Target, a Dabb family protein from Actinomycetes: MITHVWSMTFTDASTPEQREALVAAMADLPNQIDGVASFRSGQDLGLNPGNAEVGIVAEFADEQAWRSYLEAPAHVAFVDDHVTPLCASWGAFQLHTA

Starting design, an 82-residue minibinder: MSKEELIDAIVELFRELAKDPEMFRKAFVRILVLNGVSYNAEGYDGKTVDEVAEYIREVLQGADEETLERIYEMLKRERDAQ

Here is the predicted structure of the unmutated complex.
Amino acid sequence: MITHVWSMTFTDASTPEQREALVAAMADLPNQIDGVASFRSGQDLGLNPGNAEVGIVAEFADEQAWRSYLEAPAHVAFVDDHVTPLCASWGAFQLHTA
Amino acid sequence: MSKEELIDAIVELFRELAKDPEMFRKAFVRILVLNGVSYNAEGYDGKTVDEVAEYIREVLQGADEETLERIYEMLKRERDAQ
Repeated sequence: MITHVWSMTFTDASTPEQREALVAAMADLPNQIDGVASFRSGQDLGLNPGNAEVGIVAEFADEQAWRSYLEAPAHVAFVDDHVTPLCASWGAFQLHTA
Repeated sequence: MSKEELIDAIVELFRELAKDPEMFRKAFVRILVLNGVSYNAEGYDGKTVDEVAEYIREVLQGADEETLERIYEMLKRERDAQ
């Protein structure tokens, strides 16, 4: 099992409406993409200053399922329509999990 | 196509797409996403196409051929859709 962790911080120019649209589109990704074993996403709670502002924690059966997720048309559209125009930064890493 | 030839083809496609500033950023972010590379927009503001292309070539050196083929096909589709 692979756990994929991704987080993003918005540009200062982003609007509340754009941020809400990104969060909604992010939450809908597992409805449009096969092979996602589990998926959690949302806004950062603000418990610690300096945190990223949104995140995804998702699980995949193997590396192939994870790569298929990144390449899926819905994921490409999410990146093109929301991440690219609104992102100040993002980071990701993957873990082996049981 | 060899890995080196595939990287050269991807960089050339990127340069063609980068003629449009909006496509420049879109293609760049796609390449980073597909390679699992973290992104910071402030680090790339004001960079020339040549500077970003040089960085992309470096990122692509770490990718396997399957990933490179997928990137190439994705950028080719984008160019052809214009």

The site spans a helical stretch of the target, from R67 to D80, a loop bearing T84 and C87, and a strand containing A88, S89 and W90. The binder meets it with helix 2, the following loop and helix 4. Every substitution below is in the binder. All structures are predicted, and the binding outcomes are computed from them rather than measured.

## Design 1: N40→S

Does N40→S make this a better binder? No, predicted binding is about the same. The binder's loop residue N40 rests against target S89, while the shorter serine only grazes target A88 and S89. That packing seems dispensable, and the starting design stays.

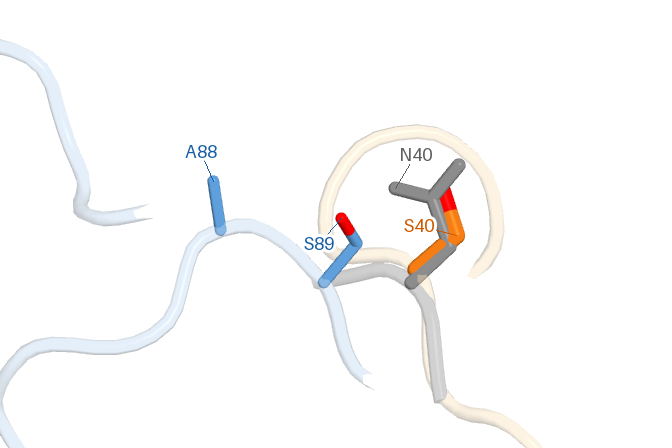
N40→S beside target A88 and S89, with the old side chain gray, the new one orange and target residues blue. In every panel, a dashed line is a polar contact in that particular model; some don't hold up in repeat predictions, and the text doesn't count them.

## Design 2: E42→K

What's the verdict on E42→K? Neutral, with computed binding essentially unchanged. The loop glutamate hardly reaches target A88, and the lysine has no well-defined position, so this charge probably lies too far out to matter.

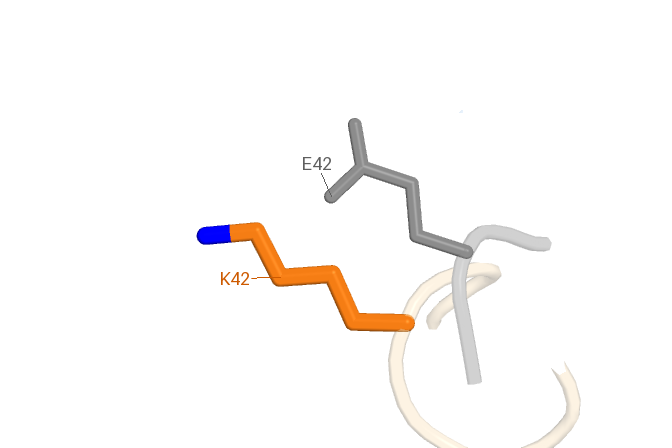
E42→K, with no target residue close enough to draw.

## Design 3: M74→F

How does M74→F alter the interaction with the target? It leaves the modelled interaction much as it is. The methionine in helix 4 only brushes target V76, and the aromatic ring finds no reliable contact to add.

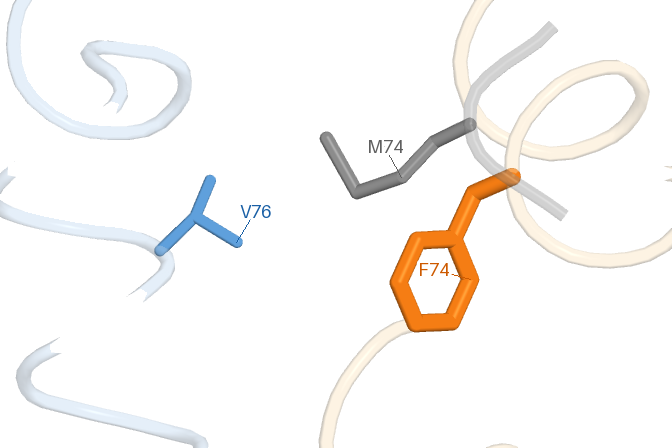
M74→F with target V76.

## Design 4: G36→N

Could you check whether G36→N gives the target a stronger partner? Yes, a stronger one is predicted. The loop glycine has no side chain and makes no lasting contact. Asparagine lies against target W66 and hydrogen-bonds to target Q94, so its amide probably helps by extending the interface. This becomes the best design so far.

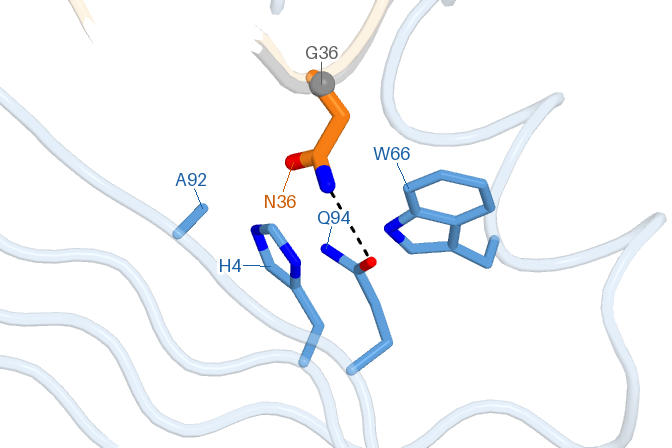
G36→N among target H4, W66, A92 and Q94.

## Design 5: N40→S

With binder N36 in place, a colleague asks, does N40→S change binding? No, predicted binding is comparable. Asparagine and serine now both merely skim target A88 and S89, leaving little to gain or lose. The binder keeps N40.

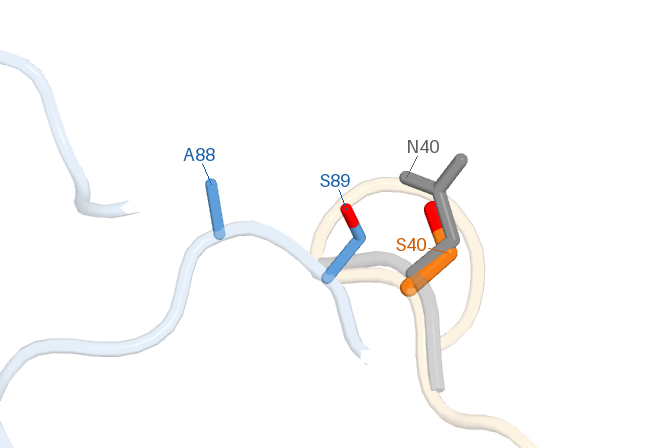
N40→S near target A88 and S89.

## Design 6: V29→I

Does V29→I improve on the best design so far? No, it is computed to be about equal. In helix 2, valine touches target T84 and W90, whereas isoleucine keeps only T84. Binder T67 also loses its hydrogen bond to target R67, yet neither loss carries an evident cost.

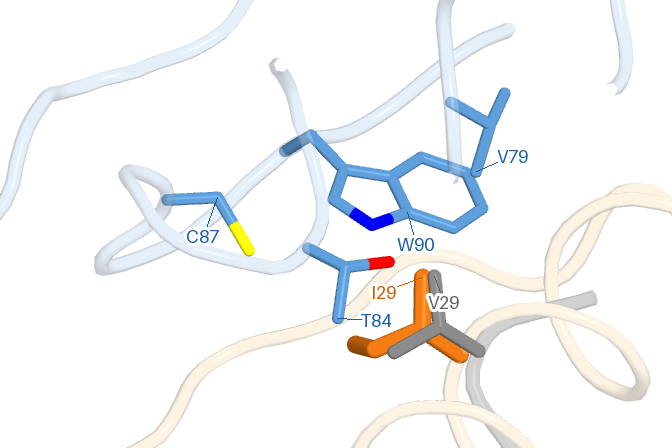
V29→I with target V79, T84, C87 and W90.

## Design 7: V29→F/L34→T

What's the verdict on V29→F/L34→T? Neutral, with little change in expected binding. Phenylalanine keeps target T84 and trades W90 for V83 and C87. Further along helix 2, threonine gives up leucine's packing against target L70 and E71, scarcely reaching the latter. The hydrogen bond from binder T67 to target R67 also goes. Gains and losses may cancel, and neither substitution is kept.

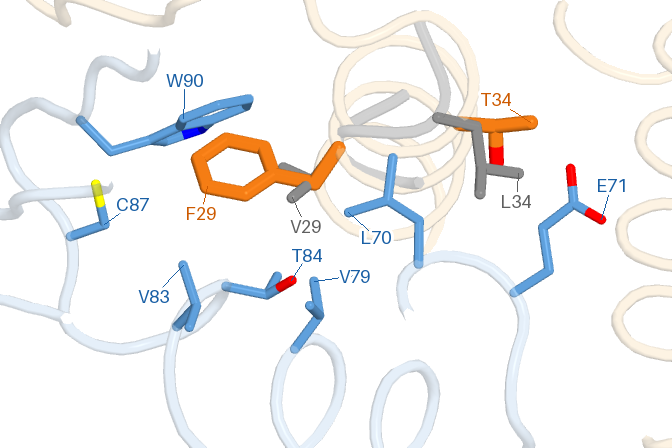
V29→F/L34→T with target L70, E71, V79, V83, T84, C87 and W90.

## Design 8: L34→V

How does L34→V alter the interaction? The predicted interaction is diminished. Leucine sits against target L70 and E71, while valine cannot be placed with confidence. A shorter, beta-branched residue may reach less well and suit the helix less. Threonine has a similar shape and is tolerated in design 7, but binder F29 could be compensating there. Leucine stays.

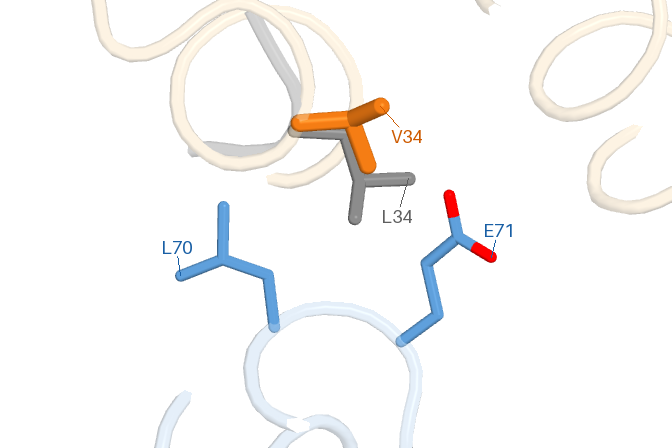
L34→V beside target L70 and E71.

## Design 9: Y44→F/E73→N

Could you check whether Y44→F/E73→N gives the target a stronger partner? Yes, a far stronger one in the prediction. Neither position, in the loop or in helix 4, holds a steady target contact before or after.

Elsewhere, binder E66 gains a salt bridge with target R67, and binder E66 and R70 both hydrogen-bond to target Q64. Binder R25 loses its hydrogen bond to the backbone of target T84. Removing a hydroxyl and a charge may let helix 4 settle differently, though neither substitution can be credited alone. Both are carried forward.

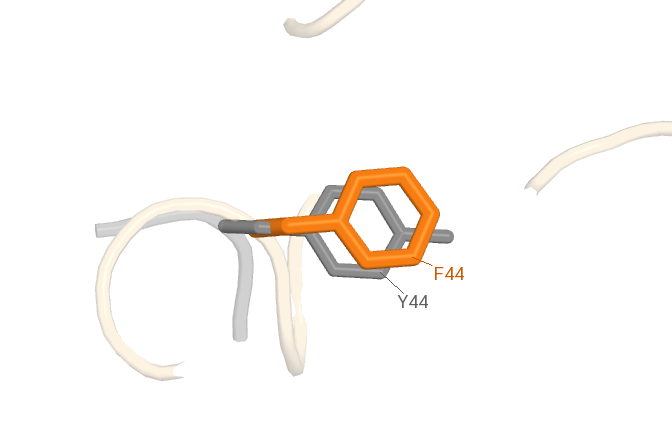
Y44→F, with no target residue near enough to show.

## Design 10: R25→I/V29→S

A colleague wonders how R25→I/V29→S compares with the best design so far; what is your opinion? It is predicted to bind far more poorly. Both original helix 2 residues lean on target T84, and neither replacement takes up a definite position. Lost packing over the target's loop is a plausible cause, but each substitution's share is unknown.

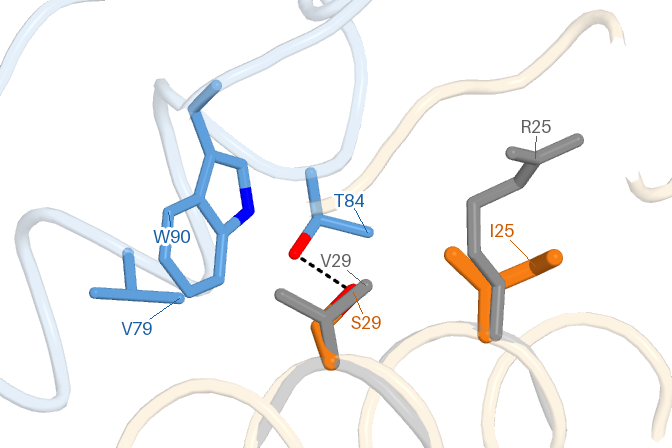
R25→I/V29→S with target V79, T84 and W90.

## Design 11: L32→F/E42→K

Does L32→F/E42→K make a better binder? No, a much worse one, as modelled. Binder L32 in helix 2 nestles against target W90, binder E42 has no stable contact, and neither new side chain is reliably placed. Since E42→K alone is neutral in the starting design, suspicion falls on phenylalanine, whose rigid ring may not fit beside the tryptophan.

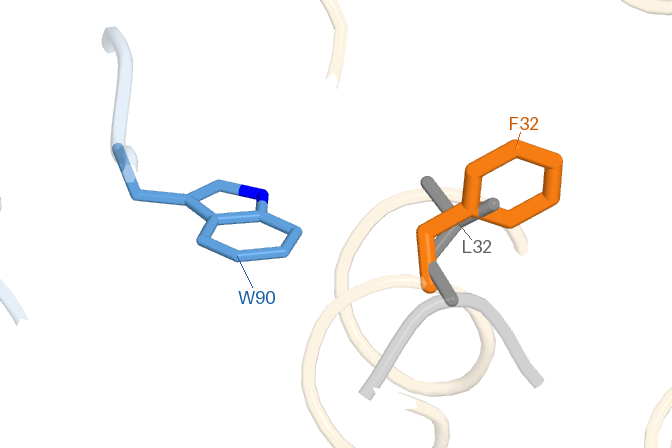
L32→F beside target W90.

## Design 12: V37→Y/R70→D

What's the verdict on V37→Y/R70→D? Unfavorable, with weaker predicted binding. At loop position 37, either residue just grazes target W90. In helix 4, binder R70 hydrogen-bonds to target Q64, forms a salt bridge with target E71 and lies along target R67 despite their like charges. Aspartate keeps only packing against E71, and binder E66 also loses its bond to target Q64. Turning attraction to E71 into repulsion likely contributes, though it is not tested alone.

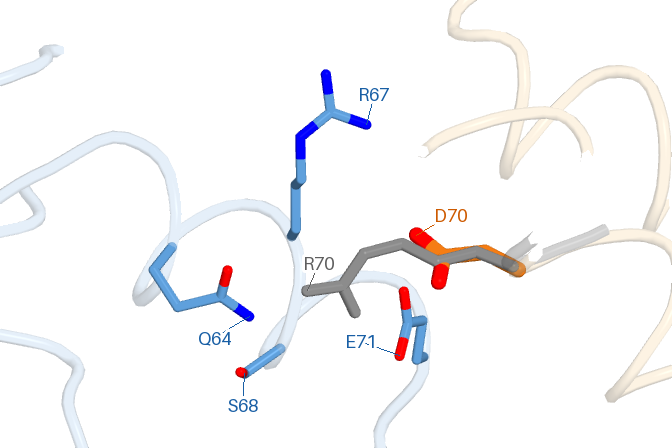
R70→D with target Q64, R67, S68 and E71.

## Design 13: V37→Y/T67→Y

How does V37→Y/T67→Y alter the interaction? Its computed strength hardly moves. Binder Y37 makes a backbone hydrogen bond to target W90, while Y67 in helix 4 exchanges threonine's hydrogen bond to target R67 for packing against target E71.

Binder R25 regains its bond to target T84, and binder V29 and N40 meet target W90 and S89, respectively. Binder D64 loses both a salt bridge with target R67 and a like-charge approach to target E63, and binder E66 loses its bond to target Q64. The changes appear to balance, and the pair is not kept.

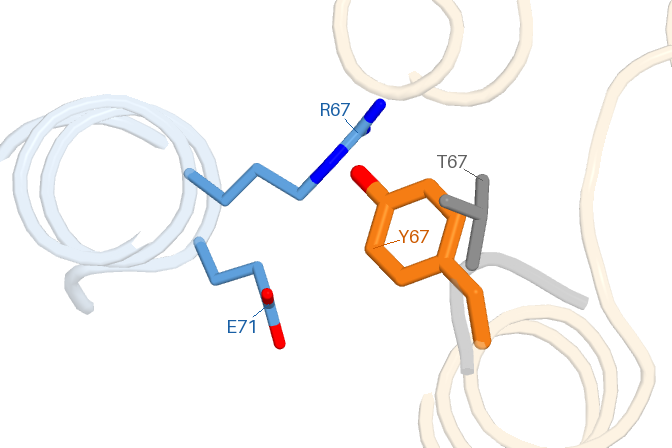
T67→Y with target R67 and E71, the old binder overlaid on the new pose.

## Design 14: N35→A

Could you check whether N35→A gives the target a stronger partner? Yes, a much stronger one is predicted. Neither residue contacts the target consistently, so contacts do not explain the result. Alanine favors helices more than asparagine does and may steady helix 2. This becomes the best design so far.

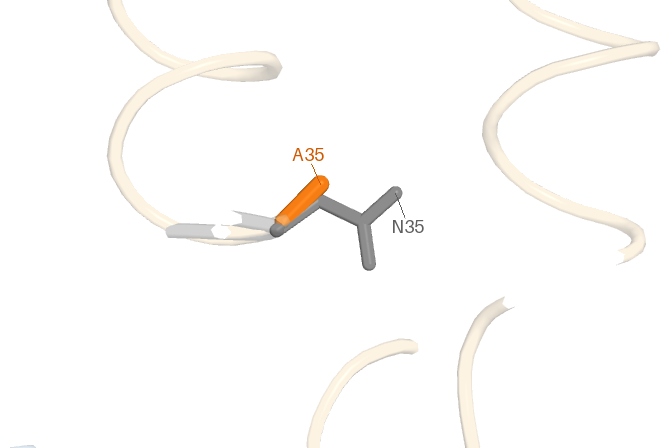
N35→A, with no target residue within drawing range.

## Design 15: A41→Q

My colleague asks whether A41→Q changes binding; what do you think? Expected binding is comparable. Both loop residues rest on target A88 and share a backbone-to-backbone hydrogen bond with it. That bond needs no side-chain atoms, which may explain the tolerance. Alanine stays.

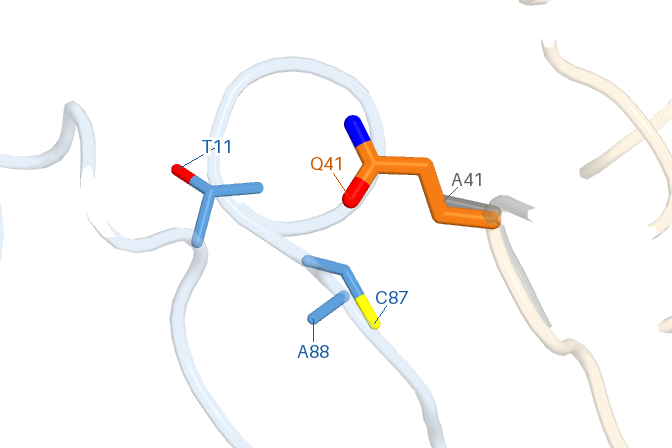
A41→Q with target T11, C87 and A88.

## Design 16: Y39→W/E66→Y

Does Y39→W/E66→Y make a better binder? No, it is predicted to be far worse. In the loop, tryptophan preserves tyrosine's packing against target C87 and W90 and its backbone bond to W90. In helix 4, Y66 still touches target R67, but loses glutamate's salt bridge to it and hydrogen bond to target Q64, along with a like-charge approach to target E63.

Binder R70 also loses its bond to target Q64 and its like-charge approach to target R67, and binder V33 leaves target L70. Added contacts from binder R25 to target T84, and from binder V29 and V37 to target W90, do not compensate. The disrupted polar network is a plausible cause, although the bulkier tryptophan may contribute.

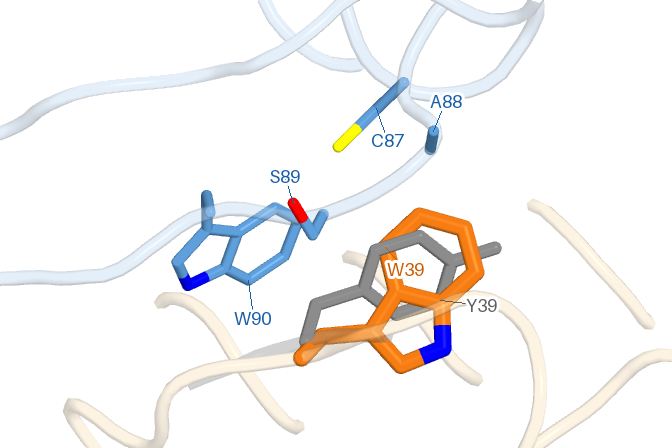
Y39→W with target C87, A88, S89 and W90.

## Design 17: R30→S

What's the verdict on R30→S? Strongly unfavorable, with much weaker computed binding. Arginine reaches from helix 2 to form a salt bridge with target D80, which the short, uncharged serine hardly contacts. This suggests that the charge pair is an important anchor, and arginine stays.

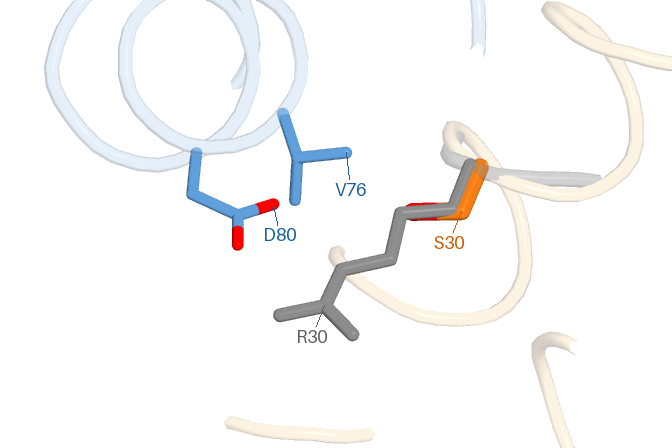
R30→S with target V76 and D80.

## What does this target want from a binder?

The best design overall is design 14, which carries N35→A/G36→N/Y44→F/E73→N. It is predicted to bind far better than the start, with a confidently modelled interface.

Its sequence: MSKEELIDAIVELFRELAKDPEMFRKAFVRILVLANVSYNAEGFDGKTVDEVAEYIREVLQGADEETLERIYNMLKRERDAQ

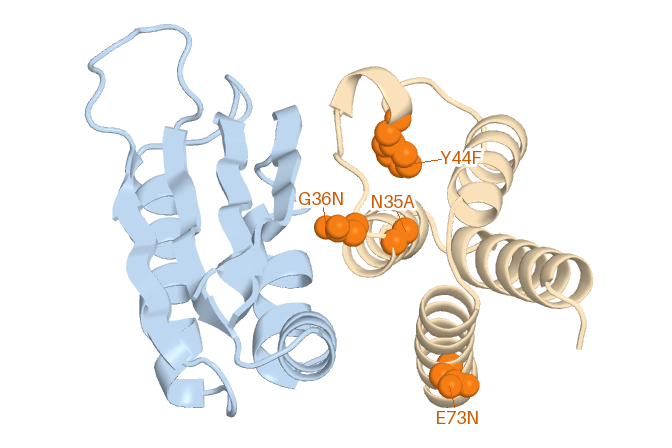
The whole final complex, with the target pale blue, the binder pale orange and side chains that differ from the start as orange spheres.

The predictions favor a hydrophobic face on binder helix 2, with L32, V33 and L34 covering target W90, V79 and L70. Beside it, binder R30 supplies a long, positive side chain for target D80, and binder R25 and V29 cover target T84. In the binder's loop, the amide of N36 suits target W66 and Q94, while Y39 and A41 pair their backbones with the target's strand. Around helix 4, complementary charges are favored: binder D64 and E66 opposite target R67, and binder R70 opposite target E71. Positions without direct contact matter too, since the largest predicted gains come from N35→A and the pair Y44→F/E73→N.

Binder positions 40, 41, 42 and 74 tolerate the single substitutions tried, without benefit. The predictions argue against shortening binder R30 to serine or L34 to valine. They also disfavor R25→I/V29→S, L32→F/E42→K, V37→Y/R70→D and Y39→W/E66→Y, pairs that appear to disturb either the packing of helix 2 or the charge pairing of helix 4.